# Designing a minibinder against gas vesicle protein GvpL/GvpF

The target is gas vesicle protein GvpL/GvpF from Bacillales.

Target sequence: MQISLAEAVALRSVISRRIQELINERSEIAVVSVPQGEKYEKPNRTVEALTAEMNEVRTHFRKLDIEMAKANIQHTFEWDQQPITIMEAIELAKQMRGELRDLKELAARKKQDYSPHYGDVVMVEYALYDPDLYREKAKKWERKVNRLSSLIEAQNHKVTFDFPPATFYLGE

Starting binder: SKKEKKKELKERLEELEDEAEELERKLQKLDRKKEELEEEYKKSGSEEVKREIRMVKLKMLEVVPDIGMVKMQIAKVKKALAAI

This is the structural model for those sequences.
């Protein structure tokens, strides 16, 4: 079954939740507690059967991660007049969002502010940069980050790969 | 205290029941969206619509286990309340 990177991201989350479901079910059916001398009904599924299914679903998870990593390394698009892989673009976007937060914090400071008293002296805090300039830098940076994110998302919908286990979850 | 514990469990139960209801509504909304897209696909045969159906199915597959987990937590809290 051919799936896109966007579908693969969603499927990865589905598989992760399925693994946790199986862990919980195995724990729930592992023991039974009944009054002494009373019979008990065996669960429909065994610990061994759940463990076997869990191993299969975990294998799907690892194989999907490998195929996504391959796709992220193998596919490029143009950014700042240079080729960039999807993998590098994702890390760059993460770094740029961190910088955006820092720029917004710098932009939020006052050029001059009065601190609480320190002993007998009123303290004045001076910004050693122009916060208004950084407000404008943050706006430009945000537009650039949003453009990068849009390009990554476009790649996620264009890039496809074969993942036969997807049929197990999607039924197609 | 016992009284404080009971109050905490009742507050937790209300939070869990609200969460379950929200998740059930989300699932119903996704199911209606899927049905709309399936009708559109019958008319158009569009590959883009087929991809949208897959994404909605994947979102529904995420929500169902979350509902199950919240309901299990509700049962545990009700059991704890009954023990007090």

All structures and binding changes here are computed predictions, not experimental observations.

## The binder face opposite target Arg17

What do E62D and P65A together do to complex formation? It is predicted to be about unaffected, so the starting design remains the baseline. On the binder's second helix, Asp62 keeps Glu62's hydrogen bond to target Ser13 and salt bridge to target Arg17. Ala65 still touches Arg17 but loses proline's contact with target Glu21.

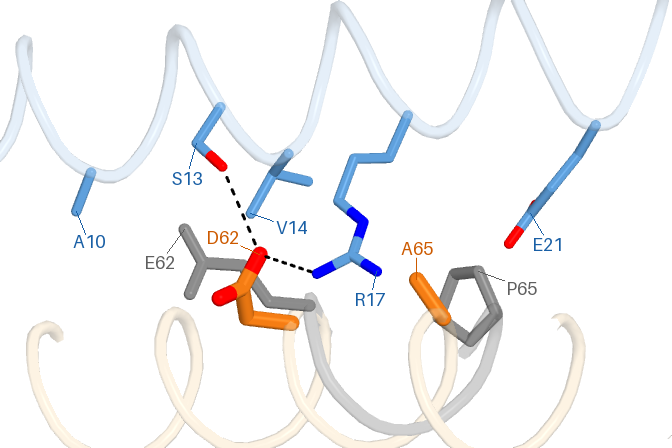
E62D and P65A near target Ser13, Arg17 and Glu21, with old side chains gray, new ones orange and target residues blue. Here and below, any dashes link polar atoms that lie close in one sampled model; a bond that most other predictions lack is treated as absent in the text.

What is the verdict on E62P with D66V? Very unfavourable: predicted binding drops sharply. Both of the binder's salt bridges to target Arg17 disappear, along with the hydrogen bond to target Ser13. Proline may also distort the helix, though the two swaps cannot be judged separately.

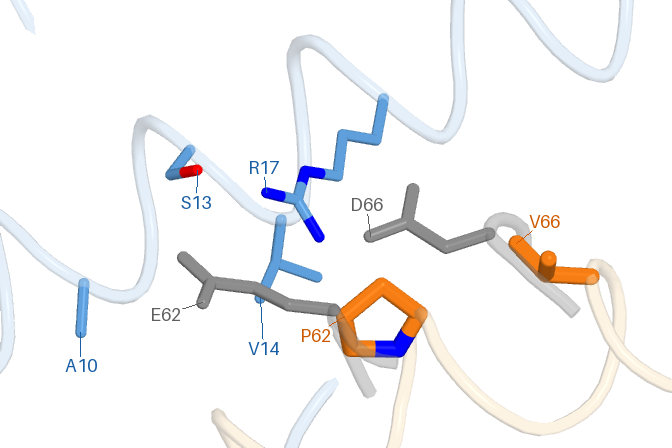
E62P and D66V near target Ser13 and Arg17.

## Around target Glu7 and the neighbouring nonpolar patch

How does R51H compare with the baseline? It outperforms it in predicted affinity and becomes the new baseline. Binder Arg51 forms only a salt bridge with target Glu7, whereas histidine hydrogen-bonds to and rests against both Glu7 and target His157. Binder Lys57 and Leu61 also gain contacts with target Leu170 and Tyr169, respectively. These gains apparently outweigh the losses, which include the salt bridge from binder Glu62 to target Arg17.

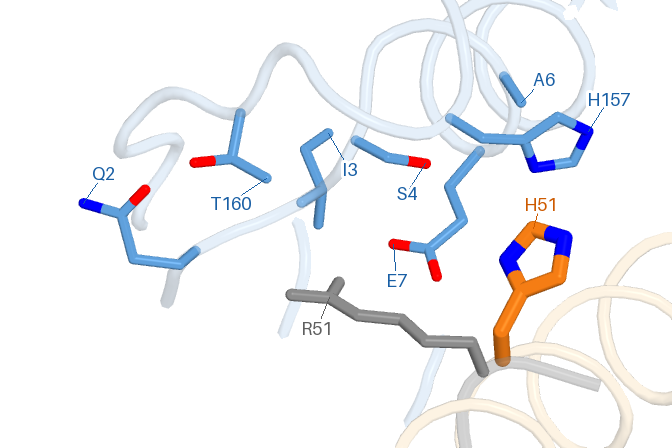
R51H near target Glu7 and His157.

Does R54I strengthen or weaken the complex? It is predicted to weaken it. Binder Arg54 ties the target's two ends together, with a hydrogen bond to the Gln2 backbone and salt bridges to Glu7 and Glu172. Isoleucine lies against target Met1 and Glu7 but makes none of those polar links, which may be the cost in this design.

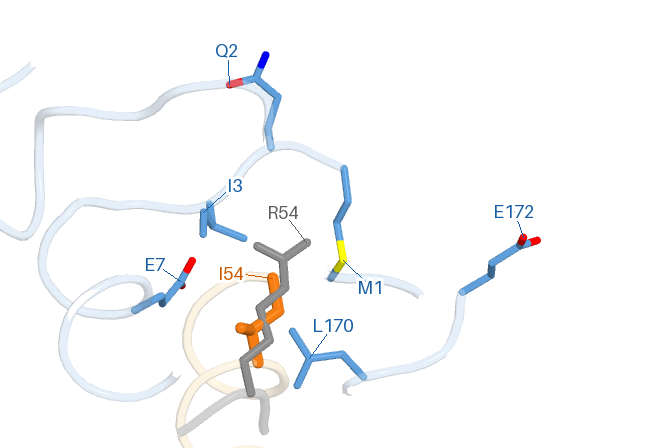
R54I near target Met1, Gln2, Glu7 and Glu172.

Does L58V help or harm binding? It harms predicted binding badly, and no reliable bound arrangement emerges. Binder Leu58 sits in a nonpolar patch formed by target Ala10, Leu11, Val14 and Leu170. Valine is probably too short to fill it, and is also less suited to a helix.

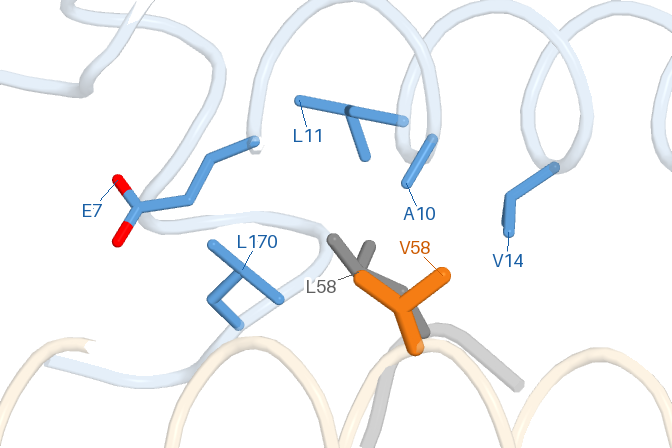
L58V near target Ala10, Leu11, Val14 and Leu170.

Does M55E reduce or raise affinity? Predicted affinity falls steeply. Binder Met55 lies against target Glu7 and Ala10, while glutamate finds no lasting contact and the binder docks differently. A negative charge beside Glu7 is a plausible cause.

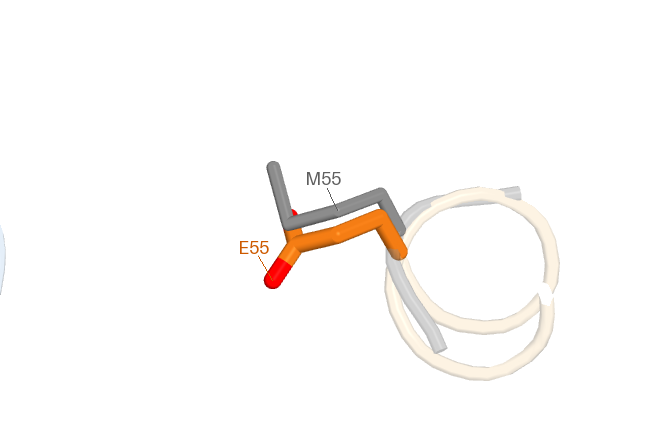
M55E, with the old binder laid onto the new pose and no target residue close enough to draw.

What happens when M55E is paired with M69L? Complex formation is predicted to be disfavoured, though less severely. Binder Glu55 again has no steady partner, and Leu69 loses methionine's faint touch on target Asn24. The binder shifts, loosening its His51 and Arg54 contacts. Nothing in the contacts explains the milder loss.

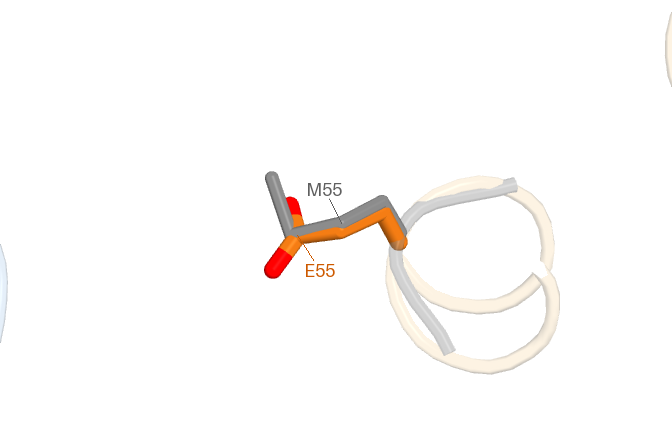
M55E in the paired variant, with the old binder laid onto the new pose and no target residue close enough to draw.

What verdict does R54K earn? Unfavourable: predicted binding goes down. Binder Lys54 keeps the positive charge and the hydrogen bond to target Gln2, yet forms neither salt bridge. Arginine's longer reach and broader charged tip seem better suited to spanning target Glu7 and Glu172.

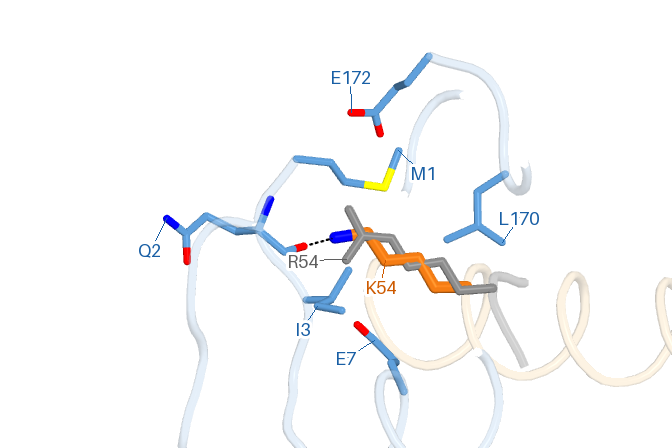
R54K near target Gln2, Glu7 and Glu172.

How does L58F measure up? It falls short of the baseline in predicted affinity. Binder Phe58 touches all of leucine's partners and adds target Glu7, so the contacts alone do not explain the drop. The rigid ring may simply fit the patch less well.

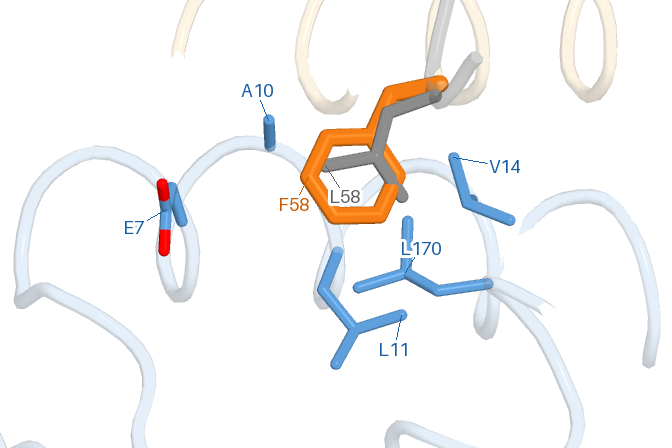
L58F near target Glu7, Ala10, Leu11, Val14 and Leu170.

Do H51K and M55V strengthen or weaken the complex? They weaken it greatly in the prediction, leaving no trustworthy docking. The swaps remove the binder ring that links target Glu7 and His157 and shorten the side chain covering target Ala10. Either could be responsible.

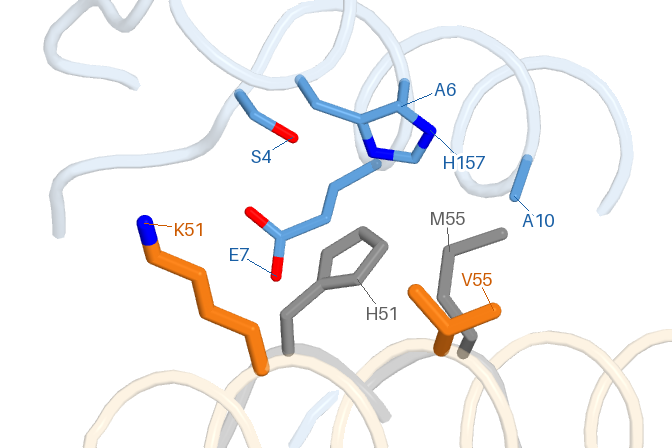
H51K and M55V near target Glu7, Ala10 and His157.

Do L58Y and L61E help or harm? They do great harm to predicted binding, and the binder cannot be placed with confidence. In the baseline, binder Leu61 lies against target Val14 and Tyr169, beside Leu58. Bringing a bulky phenol and a charge onto this oily surface probably spoils the fit.

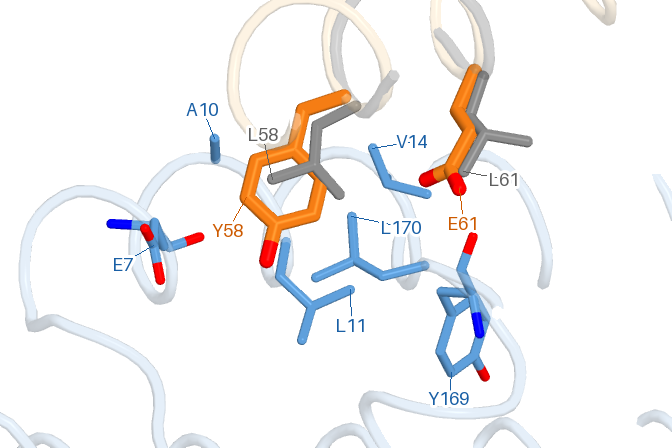
L58Y and L61E near target Leu11, Val14, Tyr169 and Leu170, with the variant laid onto the earlier design's pose.

Does L58F with M69D lower or raise affinity? Predicted affinity decreases sharply. Binder Phe58 makes the same contacts as in its solo trial, and Asp69 gains a salt bridge to target Arg17, but binder His51, Leu61 and Glu62 each lose some packing. Since L58F alone costs less, M69D appears to add to the damage despite its new bridge.

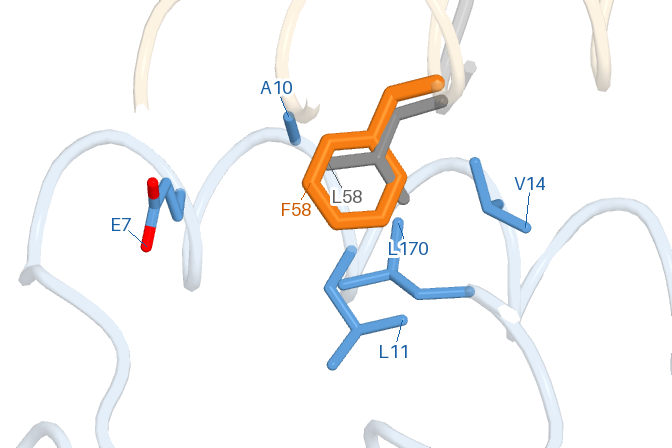
L58F, from the pair with M69D, near target Ala10, Leu11, Val14 and Leu170.

## Along the helix, from the target's termini to Glu28

What do R54N and P65L do to complex formation? It is predicted to be strongly disfavoured, with no dependable bound structure. Binder Asn54 is short and neutral, unlikely to span the target glutamates as arginine does. Leu65 replaces a proline that touches target Glu21, and this trial cannot separate their effects.

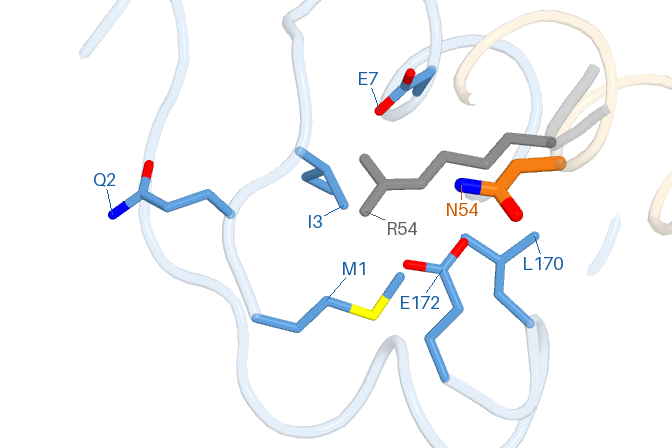
R54N, from the pair with P65L, near target Gln2, Glu7 and Glu172, with the variant laid onto the earlier design's pose.

What is the verdict on P65L with A75R? Favourable: predicted binding goes up, and both swaps join R51H in the baseline. Binder Leu65 lies against target Arg17, Arg18 and Glu21, probably along their nonpolar stems, and removing proline may steady the helix. Binder Arg75 reaches target Glu28 for a salt bridge where alanine had no regular contact. The bridge from binder Glu62 to target Arg17 also returns. Neither swap is tested alone, but this result points to R54N as the likelier problem in the previous trial.

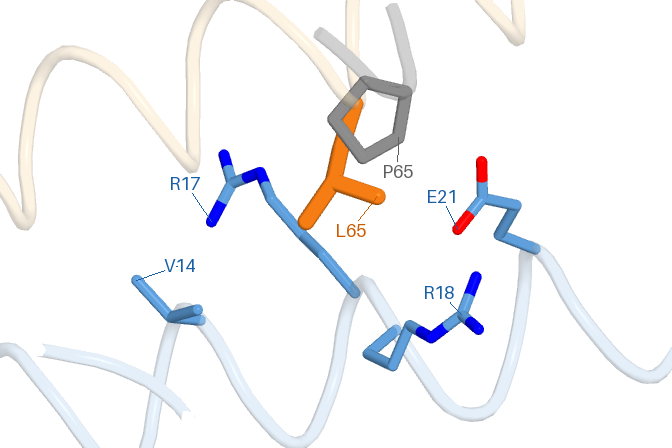
P65L, from the pair with A75R, near target Arg17, Arg18 and Glu21.

How does R54K with R75G compare with this baseline? It falls short in predicted affinity. Binder Lys54 bridges to target Glu7 this time but misses Glu172, and Gly75 gives up the bridge to target Glu28. Both losses may contribute, as may glycine's flexibility within a helix.

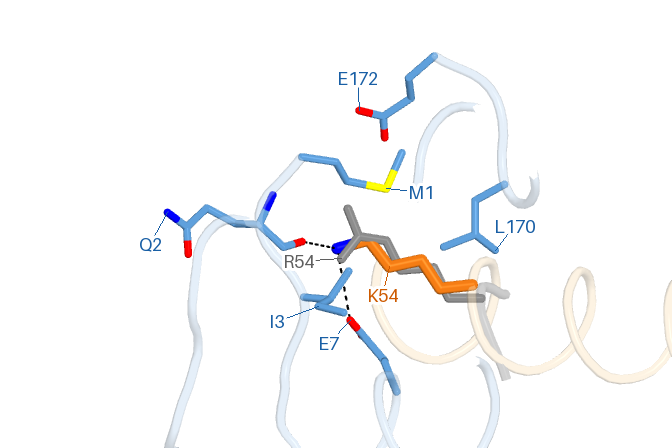
R54K, from the pair with R75G, near target Gln2, Glu7 and Glu172.

Does R54I strengthen or weaken the complex now? It is predicted to do neither, and the baseline stays. Binder Ile54 again trades arginine's polar links for packing on target Met1 and Glu7, and binder His51 loses hold of target His157. The same swap was costly earlier, so perhaps the added grip at binder positions 65 and 75 makes these contacts less critical.

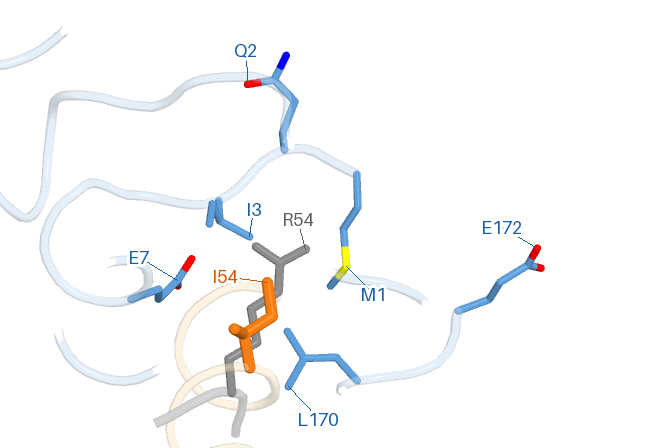
R54I near target Met1, Gln2, Glu7 and Glu172.

Do R54Y and D66Y help or harm? They harm predicted binding severely. Binder Tyr54 keeps broad contact and hydrogen-bonds to target Glu172, but forms no salt bridges. Binder Tyr66 only grazes target Arg17, where aspartate paired with its charge. Because this baseline tolerates isoleucine at 54, the loss of Asp66 is a suspect, though tyrosine's bulk could also matter.

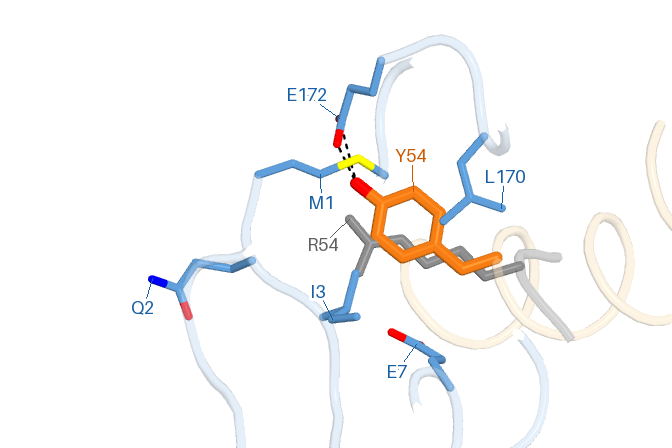
R54Y, from the pair with D66Y, near target Met1, Glu7, Leu170 and Glu172.

## The whole interface

The best design carries R51H, P65L and A75R. It is predicted to bind far better than the starting design, with a confidently modelled interface.

Final binder: SKKEKKKELKERLEELEDEAEELERKLQKLDRKKEELEEEYKKSGSEEVKHEIRMVKLKMLEVVLDIGMVKMQIRKVKKALAAI

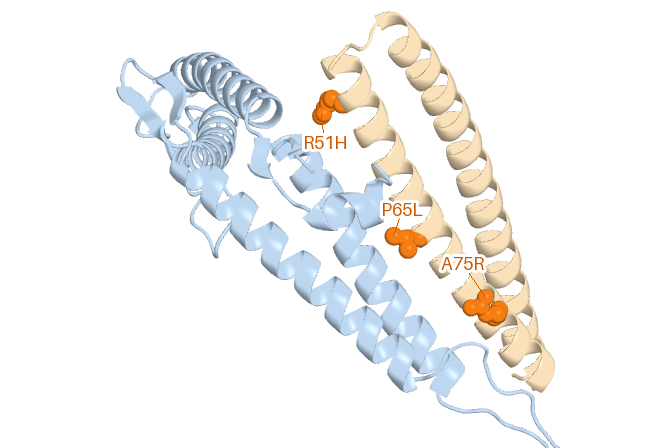
The final complex, with the target pale blue, the binder pale orange and the side chains that differ from the start as orange spheres.

What does this target want from a binder? The predictions favour a single helical face with a nonpolar centre and polar links on either side. Binder Leu58 suits the patch around target Leu11 and Val14 better than a smaller or an aromatic residue, with Met55 and Leu61 flanking it. At one end, binder His51 joins target Glu7 and His157. No replacement improves on binder Arg54, although isoleucine matches it in the final design.

Further along, the predictions favour acids at binder positions 62 and 66 facing target Arg17, and Leu65 together with Arg75, which extends the interface to target Glu28. They argue against acids at binder positions 55 and 69, bulky or charged replacements in the nonpolar centre, and stripping Arg17 of its acidic partners.